# A nanobody against a pyridoxamine 5'-phosphate oxidase domain protein

The starting design is a 120-residue nanobody that meets its target with all three CDRs and part of its framework. The target is a pyridoxamine 5'-phosphate oxidase N-terminal domain-containing protein from Actinomycetota. All structures and binding effects here are model predictions, not experimental findings.

Target sequence: MGIELTQEVSGRLASDHYGWLTTVAKSGQPVPRLIWFYFDGADLTVYSMPKAAKVAHILQRPHVSLNLDSDGNGGGIIVVGGTADVAATDVDCREDEPYWAKYRDDAAEFGLTEAMASYSTRLKITPTRVWTTPTG

Starting design: DVQLVESGGGLVQAGGSLRLSCAASGFTGVTVPQYWGRQAPGKGREWVSGIFGQFDVIAYASSVKGRFTISRDNAKNTLYLQMNNLKPEDTALYYCAKLIITDRRPRAYWGQGTQVTVSS

Predicted structure:
Amino acid sequence: MGIELTQEVSGRLASDHYGWLTTVAKSGQPVPRLIWFYFDGADLTVYSMPKAAKVAHILQRPHVSLNLDSDGNGGGIIVVGGTADVAATDVDCREDEPYWAKYRDDAAEFGLTEAMASYSTRLKITPTRVWTTPTG
Amino acid sequence: DVQLVESGGGLVQAGGSLRLSCAASGFTGVTVPQYWGRQAPGKGREWVSGIFGQFDVIAYASSVKGRFTISRDNAKNTLYLQMNNLKPEDTALYYCAKLIITDRRPRAYWGQGTQVTVSS
């Protein structure tokens, strides 16, 4: 059960290459980490290593927060609140054409194309809330 | 100034072992992955092994799994690669890398490399 996003928010989710995904540990501690994501117009797809802590966190506590970078002066802020699910396991993210189209050049530049085979758990984030601060 | 300096390469016979080190200095900001790559003569760069995220999730290329072990010492800011049961196919320039976010864009930093030569 998602929400409709504005064109501005959807545009940033389509174009920005990374974001900070916060999950909640068993202790209650919010834990951010940098992730790659693909936005399909409604939901976000993230690939993770199966044993990464974020996978364990969302299985028990599915509410998450994703924030994009600001403009550097406290504006242009987008934070997406939502829920996360494990959508698939043992998959190859490089076969997800929309996702890989976004990231194949970055992976090649960084020498990580083969390493991405280890990101075999697909997560789906359903946005339910958005907070924004416009550019100044 | 940011620097990555590899050491520990050399000539070794097939079946032998080497331990590579990568000392990092001058880095600020958020470090996402730290990893080793290699480049054999006339070939492109190949990823070997990496430590990903702040929770030390480790992965290996299939060609080295079971033979190589990556580790790090955060107090010394040093990444290691223990290479056992070396084969002639492992001959390459080995270099470490860090991916840093400093200006809304990830950047990879690479060392100059240390040569590993495996003779049979």

Numbering runs sequentially along each chain, without an antibody scheme. The binder's Leu99, Pro106, Ala108 and Trp110 gather around Phe110 on a target helix, while its Tyr35 hydrogen-bonds to that residue's backbone. CDR2 lies across the target's Met49, Ala52 and Ala53, and CDR3 extends to its Tyr18, Leu34 and Asp69. Each candidate is made from, and compared with, the incumbent, the best design so far.

## CDR3 and CDR1 around the target's Phe110

Under P106L, predicted binding to the target is far better. Proline at this CDR3 position touches the target's Tyr18 and Phe110; leucine keeps both and also reaches Leu34 and Trp36, probably filling hydrophobic space that the compact ring leaves open. The binder's Arg105 also settles against the target's His17. This candidate becomes the incumbent.

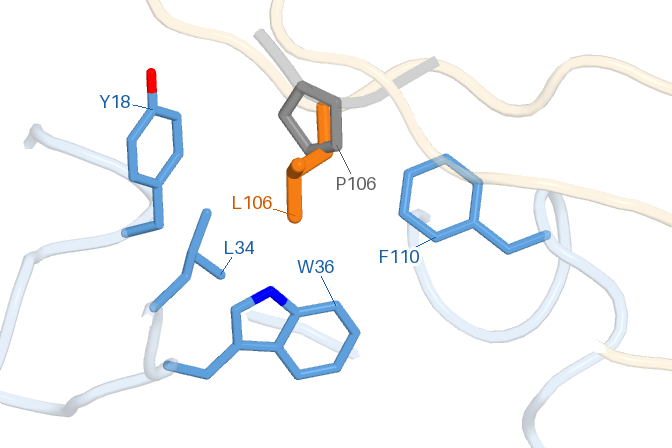
P106L, with the old side chain gray, the new one orange, and the target's Tyr18, Leu34, Trp36 and Phe110 blue. These views use one predicted model apiece and draw its polar contacts as dashes; a bond that most other predictions lack is treated as absent in the text.

The candidate with T31Y and Y35F has a lower computed affinity than the incumbent. In CDR1, Thr31 only grazes the target's Arg33 and Leu34, whereas tyrosine rests on its Trp20. Phe35 still meets the target's Leu112 but lacks the hydroxyl that bonds to the Phe110 backbone. That loss is a plausible cause, though the two edits cannot be separated here.

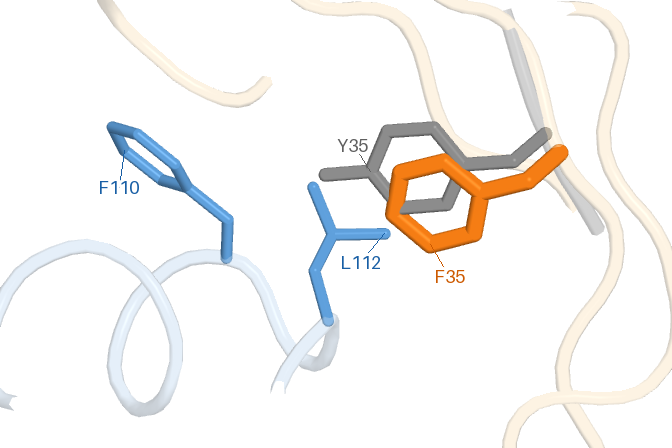
Y35F beside the target's Phe110 and Leu112.

With Y35F and R105K, the modelled affinity falls. The same hydrogen bond disappears. In CDR3, Arg105 gives up its contact with the target's His17 and its salt bridge to Asp106, leaving a lysine that just brushes Tyr18. Either edit could be responsible, and a bond gained between the binder's Arg104 and the target's Ser70 backbone does not compensate.

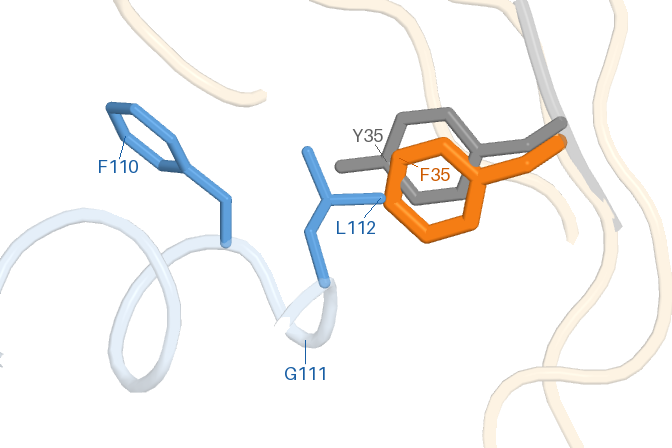
Y35F with the target's Phe110, Gly111 and Leu112.

Per the model, A108S probably lowers affinity a great deal. Both side chains lie against the target's Phe110, so the likely cost is putting a polar hydroxyl in a snug hydrophobic spot. Elsewhere, the binder's Gln54 loses a hydrogen bond to the target's Pro32 backbone, while Arg104 gains one to Ser70.

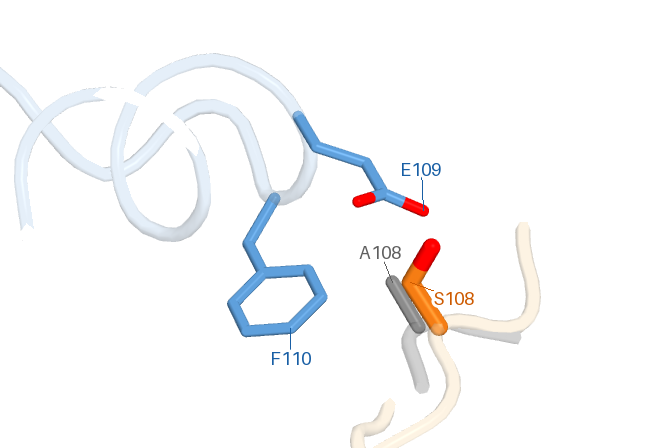
A108S next to the target's Glu109 and Phe110.

## CDR2 and the two flanks of CDR3

With V57L, the predicted association seems to hold. Leucine covers the target's Met49 and Ala52 just as valine does, while the binder's Ala59 slips off Met49. The extra carbon finds no new partner, and the incumbent keeps valine.

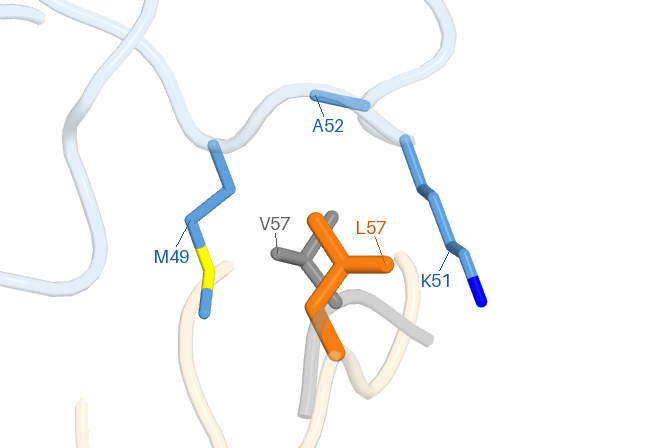
V57L alongside the target's Met49, Lys51 and Ala52.

With L99D in place, the binder is predicted to fall far short of the incumbent. Leu99 belongs to the cluster around the target's Phe110. The aspartate variant cannot be placed reliably, so its contacts are unknown, but burying a carboxylate against an aromatic ring would presumably be costly.

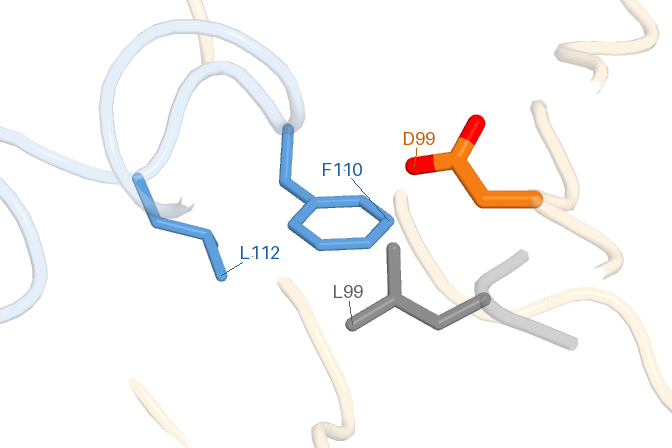
L99D near the target's Phe110 and Leu112.

Under R105T, computed binding is essentially unaffected. Threonine gives up arginine's contacts with the target's His17 and Asp106 and only skims Tyr18, while the binder's Arg104 picks up the bond to the target's Ser70. The salt bridge looks dispensable, which casts more suspicion on Y35F in its pairing with R105K. Arg105 stays.

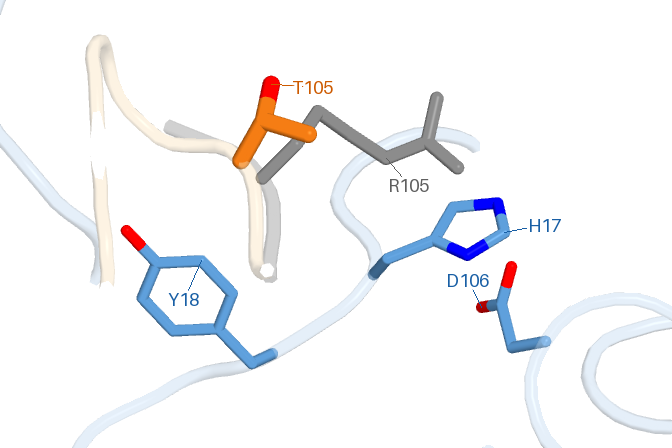
R105T among the target's His17, Tyr18 and Asp106.

The F55D candidate's predicted affinity is higher than the incumbent's. Phenylalanine in this CDR2 position leans on the target's Val31; aspartate instead sits against Ala53 and hydrogen-bonds to its backbone. A short polar group apparently suits this spot better than a large ring. F55D is carried forward with P106L.

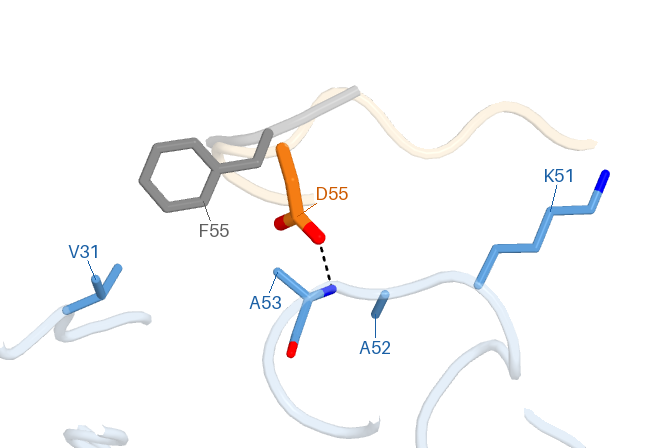
F55D with the target's Val31, Lys51, Ala52 and Ala53.

## Along the target's Phe110 and Leu112

With Y35F and R105E, the expected affinity falls sharply. The edits remove the hydroxyl that bonds to the target's Phe110 and reverse the charge facing its Asp106. No trustworthy arrangement of the complex emerges, so there are no new contacts to read. Since Y35F costs less alongside lysine, albeit on the earlier incumbent, repulsion from the glutamate may add to the damage.

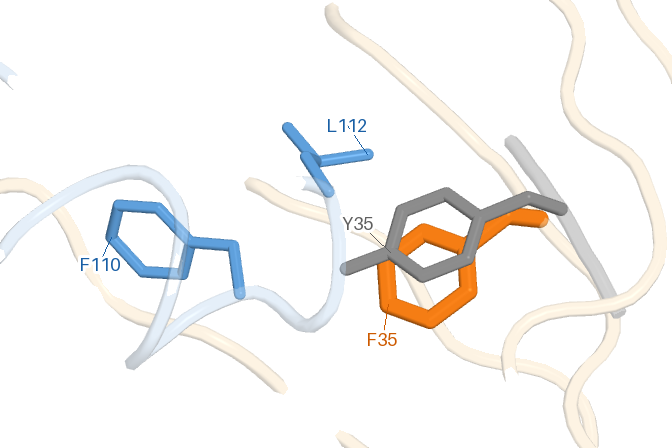
Y35F near the target's Phe110 and Leu112.

According to the model, L99I probably leaves affinity unchanged. Isoleucine keeps the contact with the target's Phe110; the binder's Val32 gains the target's Leu34, and its Arg105 leaves His17. Set beside L99D, this suggests that hydrophobicity matters more here than branching. Leucine is retained.

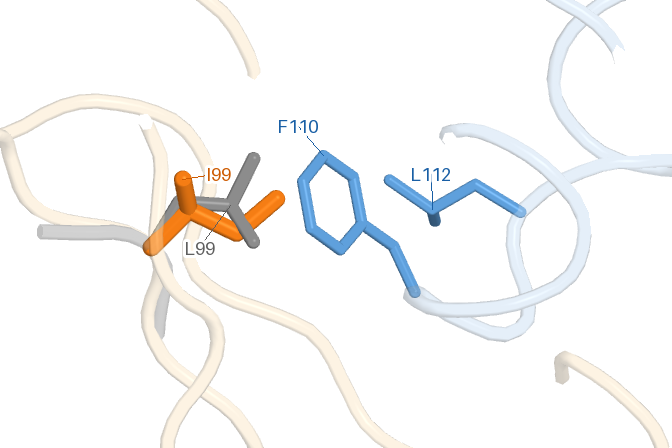
L99I beside the target's Phe110 and Leu112.

With Y35I and R105T, the modelled association deteriorates severely. Isoleucine touches the target's Gly111 and Leu112 but cannot bond to the Phe110 backbone, and threonine again trades His17 and Asp106 for a faint touch on Tyr18. Because R105T alone is neutral on the earlier incumbent, Y35I is the likely culprit, removing both ring and hydroxyl.

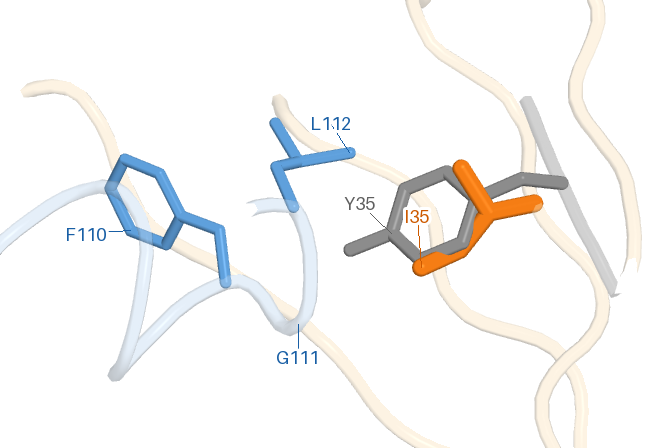
Y35I with the target's Phe110, Gly111 and Leu112.

## The target's strands and Asp69

With I101Y in place, the binder is predicted to outbind the incumbent. Tyrosine preserves isoleucine's contacts with the target's Tyr18, Trp20 and Leu34, and extends to touch and hydrogen-bond to Asp69. The binder's Arg104 also no longer sits near the like-charged Arg12 of the target. These gains seem to outweigh the contacts that the binder's Arg105 and Leu106 lose with His17 and Leu34, respectively. I101Y joins the incumbent.

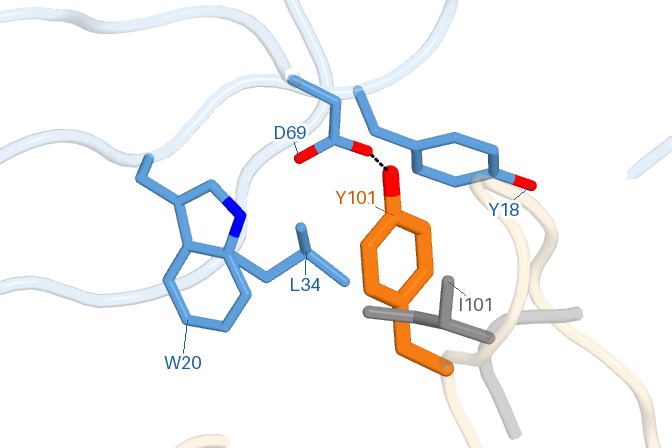
I101Y among the target's Tyr18, Trp20, Leu34 and Asp69.

Under Q54D, predicted binding is about the same. Glutamine in CDR2 rests against the target's Arg33, and aspartate turns that into a salt bridge, while the binder's Val57 loses the target's Lys51. The charge pair may barely repay the cost of shedding water. The edit is not kept.

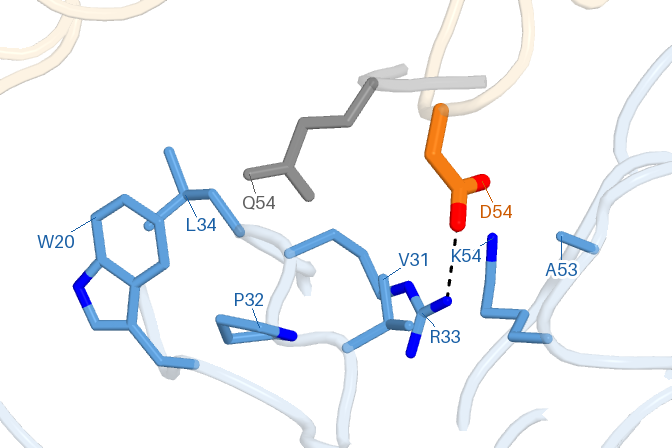
Q54D with the target's Val31, Pro32, Arg33 and their neighbours.

The Q54I candidate's computed affinity also seems level with the incumbent's. Isoleucine makes only glancing contact with the target's Val31, Pro32 and Arg33, so glutamine's closer fit to Arg33 apparently contributes little. Gln54 remains.

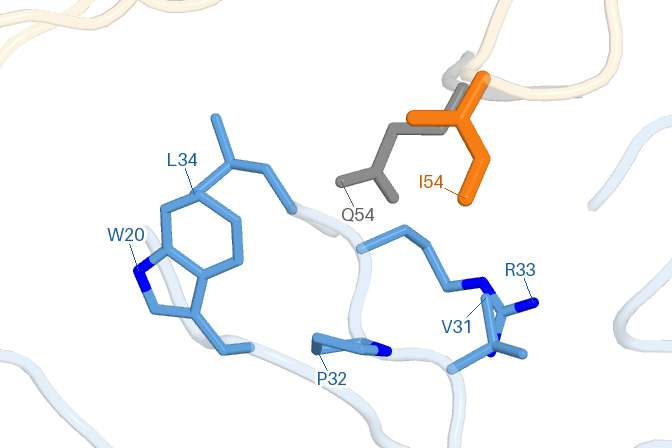
Q54I near the target's Trp20, Val31, Pro32, Arg33 and Leu34.

With Y101W, the modelled affinity stays where it was. Tryptophan covers the target's Tyr18, Trp20, Leu34 and Asp69, as tyrosine does, but without the hydrogen bond. Aromatic coverage may therefore matter more than the bond, or the larger ring may make up for its loss. The incumbent keeps tyrosine.

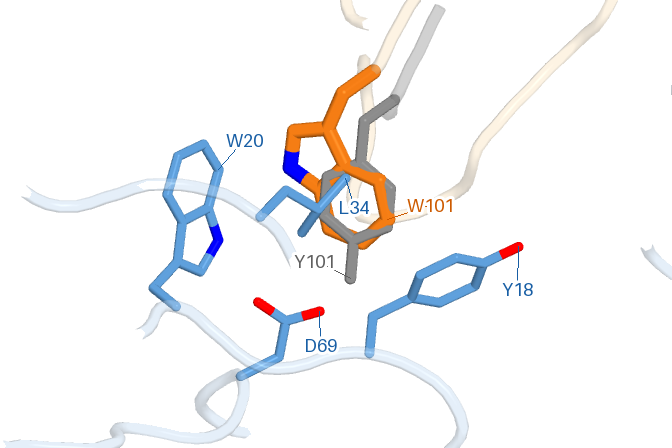
Y101W against the target's Tyr18, Trp20, Leu34 and Asp69.

## In and behind the contact loops

Per the model, P33A and D56G together probably boost affinity. Neither position, in CDR1 and CDR2 respectively, touches the target steadily before or after. The binder's Leu106 regains the target's Leu34, while its Tyr35, Phe52 and Tyr101 lose packing against the target's Gly111, Tyr119 and Asp69, in that order. These shifts do not explain the gain. Added backbone freedom may let the loops settle, but neither edit can be credited alone. Both are carried forward.

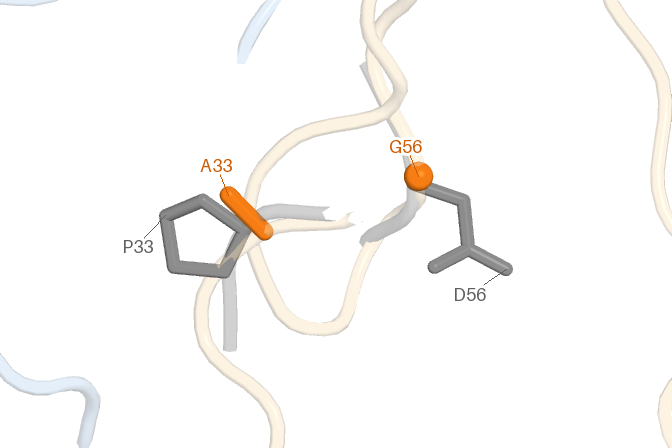
P33A and D56G, with no target residue close enough to draw.

With V57L on this new incumbent, the predicted association again holds. Either side chain spans the target's Met49, Lys51 and Ala52. The binder's Gln54 gains a bond to the target's Pro32 backbone, and its Ala59 once more loses Met49. Valine stays.

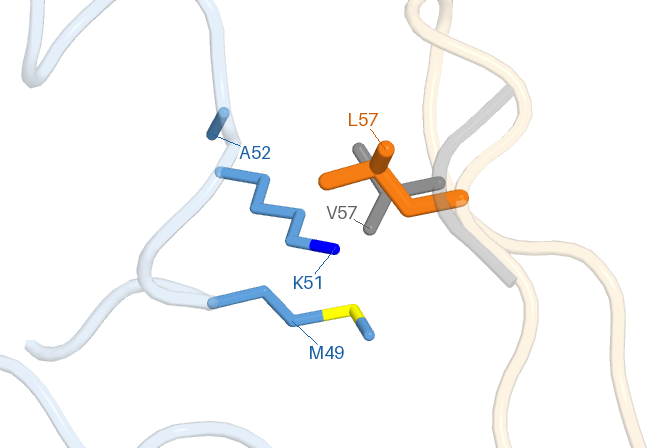
V57L beside the target's Met49, Lys51 and Ala52.

With L106V in place, the binder is expected to match the incumbent. Valine holds the target's Tyr18 and Phe110 but falls short of Leu34; the binder's Tyr35 gains the target's Gly111, and its Trp47 loses Glu114. Reach alone thus seems insufficient to explain leucine's advantage over proline, and releasing proline's backbone constraint may also count. Leucine is kept.

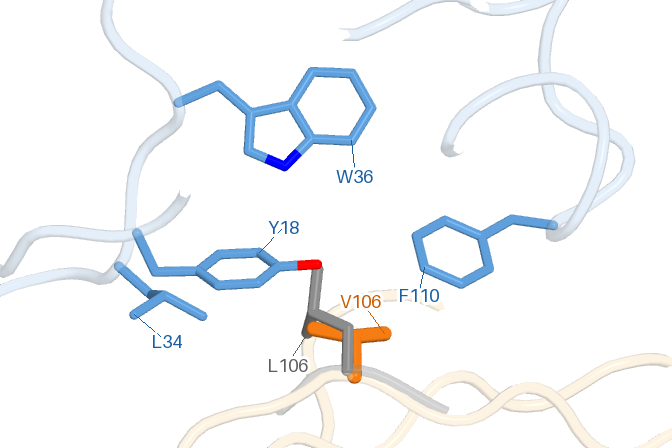
L106V with the target's Tyr18, Leu34, Trp36 and Phe110.

## The whole interface

The best design of the series carries P33A, F55D, D56G, I101Y and P106L. It is predicted to bind far better than the start, with a confidently modelled interface.

Final design: DVQLVESGGGLVQAGGSLRLSCAASGFTGVTVAQYWGRQAPGKGREWVSGIFGQDGVIAYASSVKGRFTISRDNAKNTLYLQMNNLKPEDTALYYCAKLIYTDRRLRAYWGQGTQVTVSS

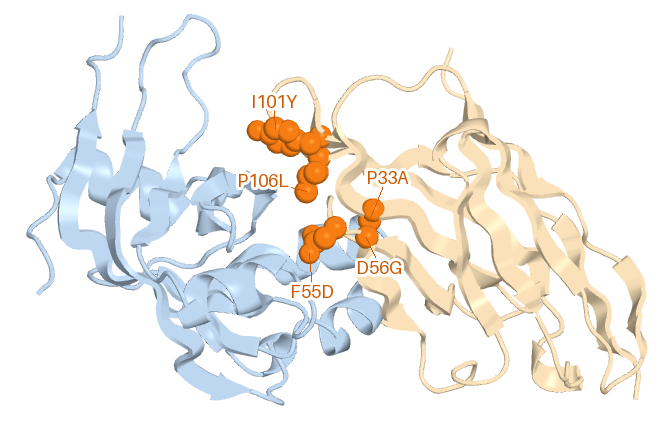
The final complex, with the target pale blue, the binder pale orange, and side chains that differ from the start as orange spheres.

The predictions favor a hydrophobic enclosure for the target's Phe110: on the binder, leucine or isoleucine at 99, leucine or valine at 106, and alanine at 108, beside the unvaried Trp110. They also favor tyrosine at 35 to bond to the Phe110 backbone, a large aromatic at 101 over the target's Tyr18, Trp20 and Leu34, and aspartate at 55 against its Ala53. Valine and leucine serve equally at binder position 57, and Ala33 with Gly56 is favored as a pair. Position 54 is tolerant, and salt bridges from there or from 105 offer little predicted benefit.

What the predictions argue against in the binder is proline at 106, polar or charged side chains at 99 and 108, replacement of Tyr35 and, less certainly, an acidic residue at 105.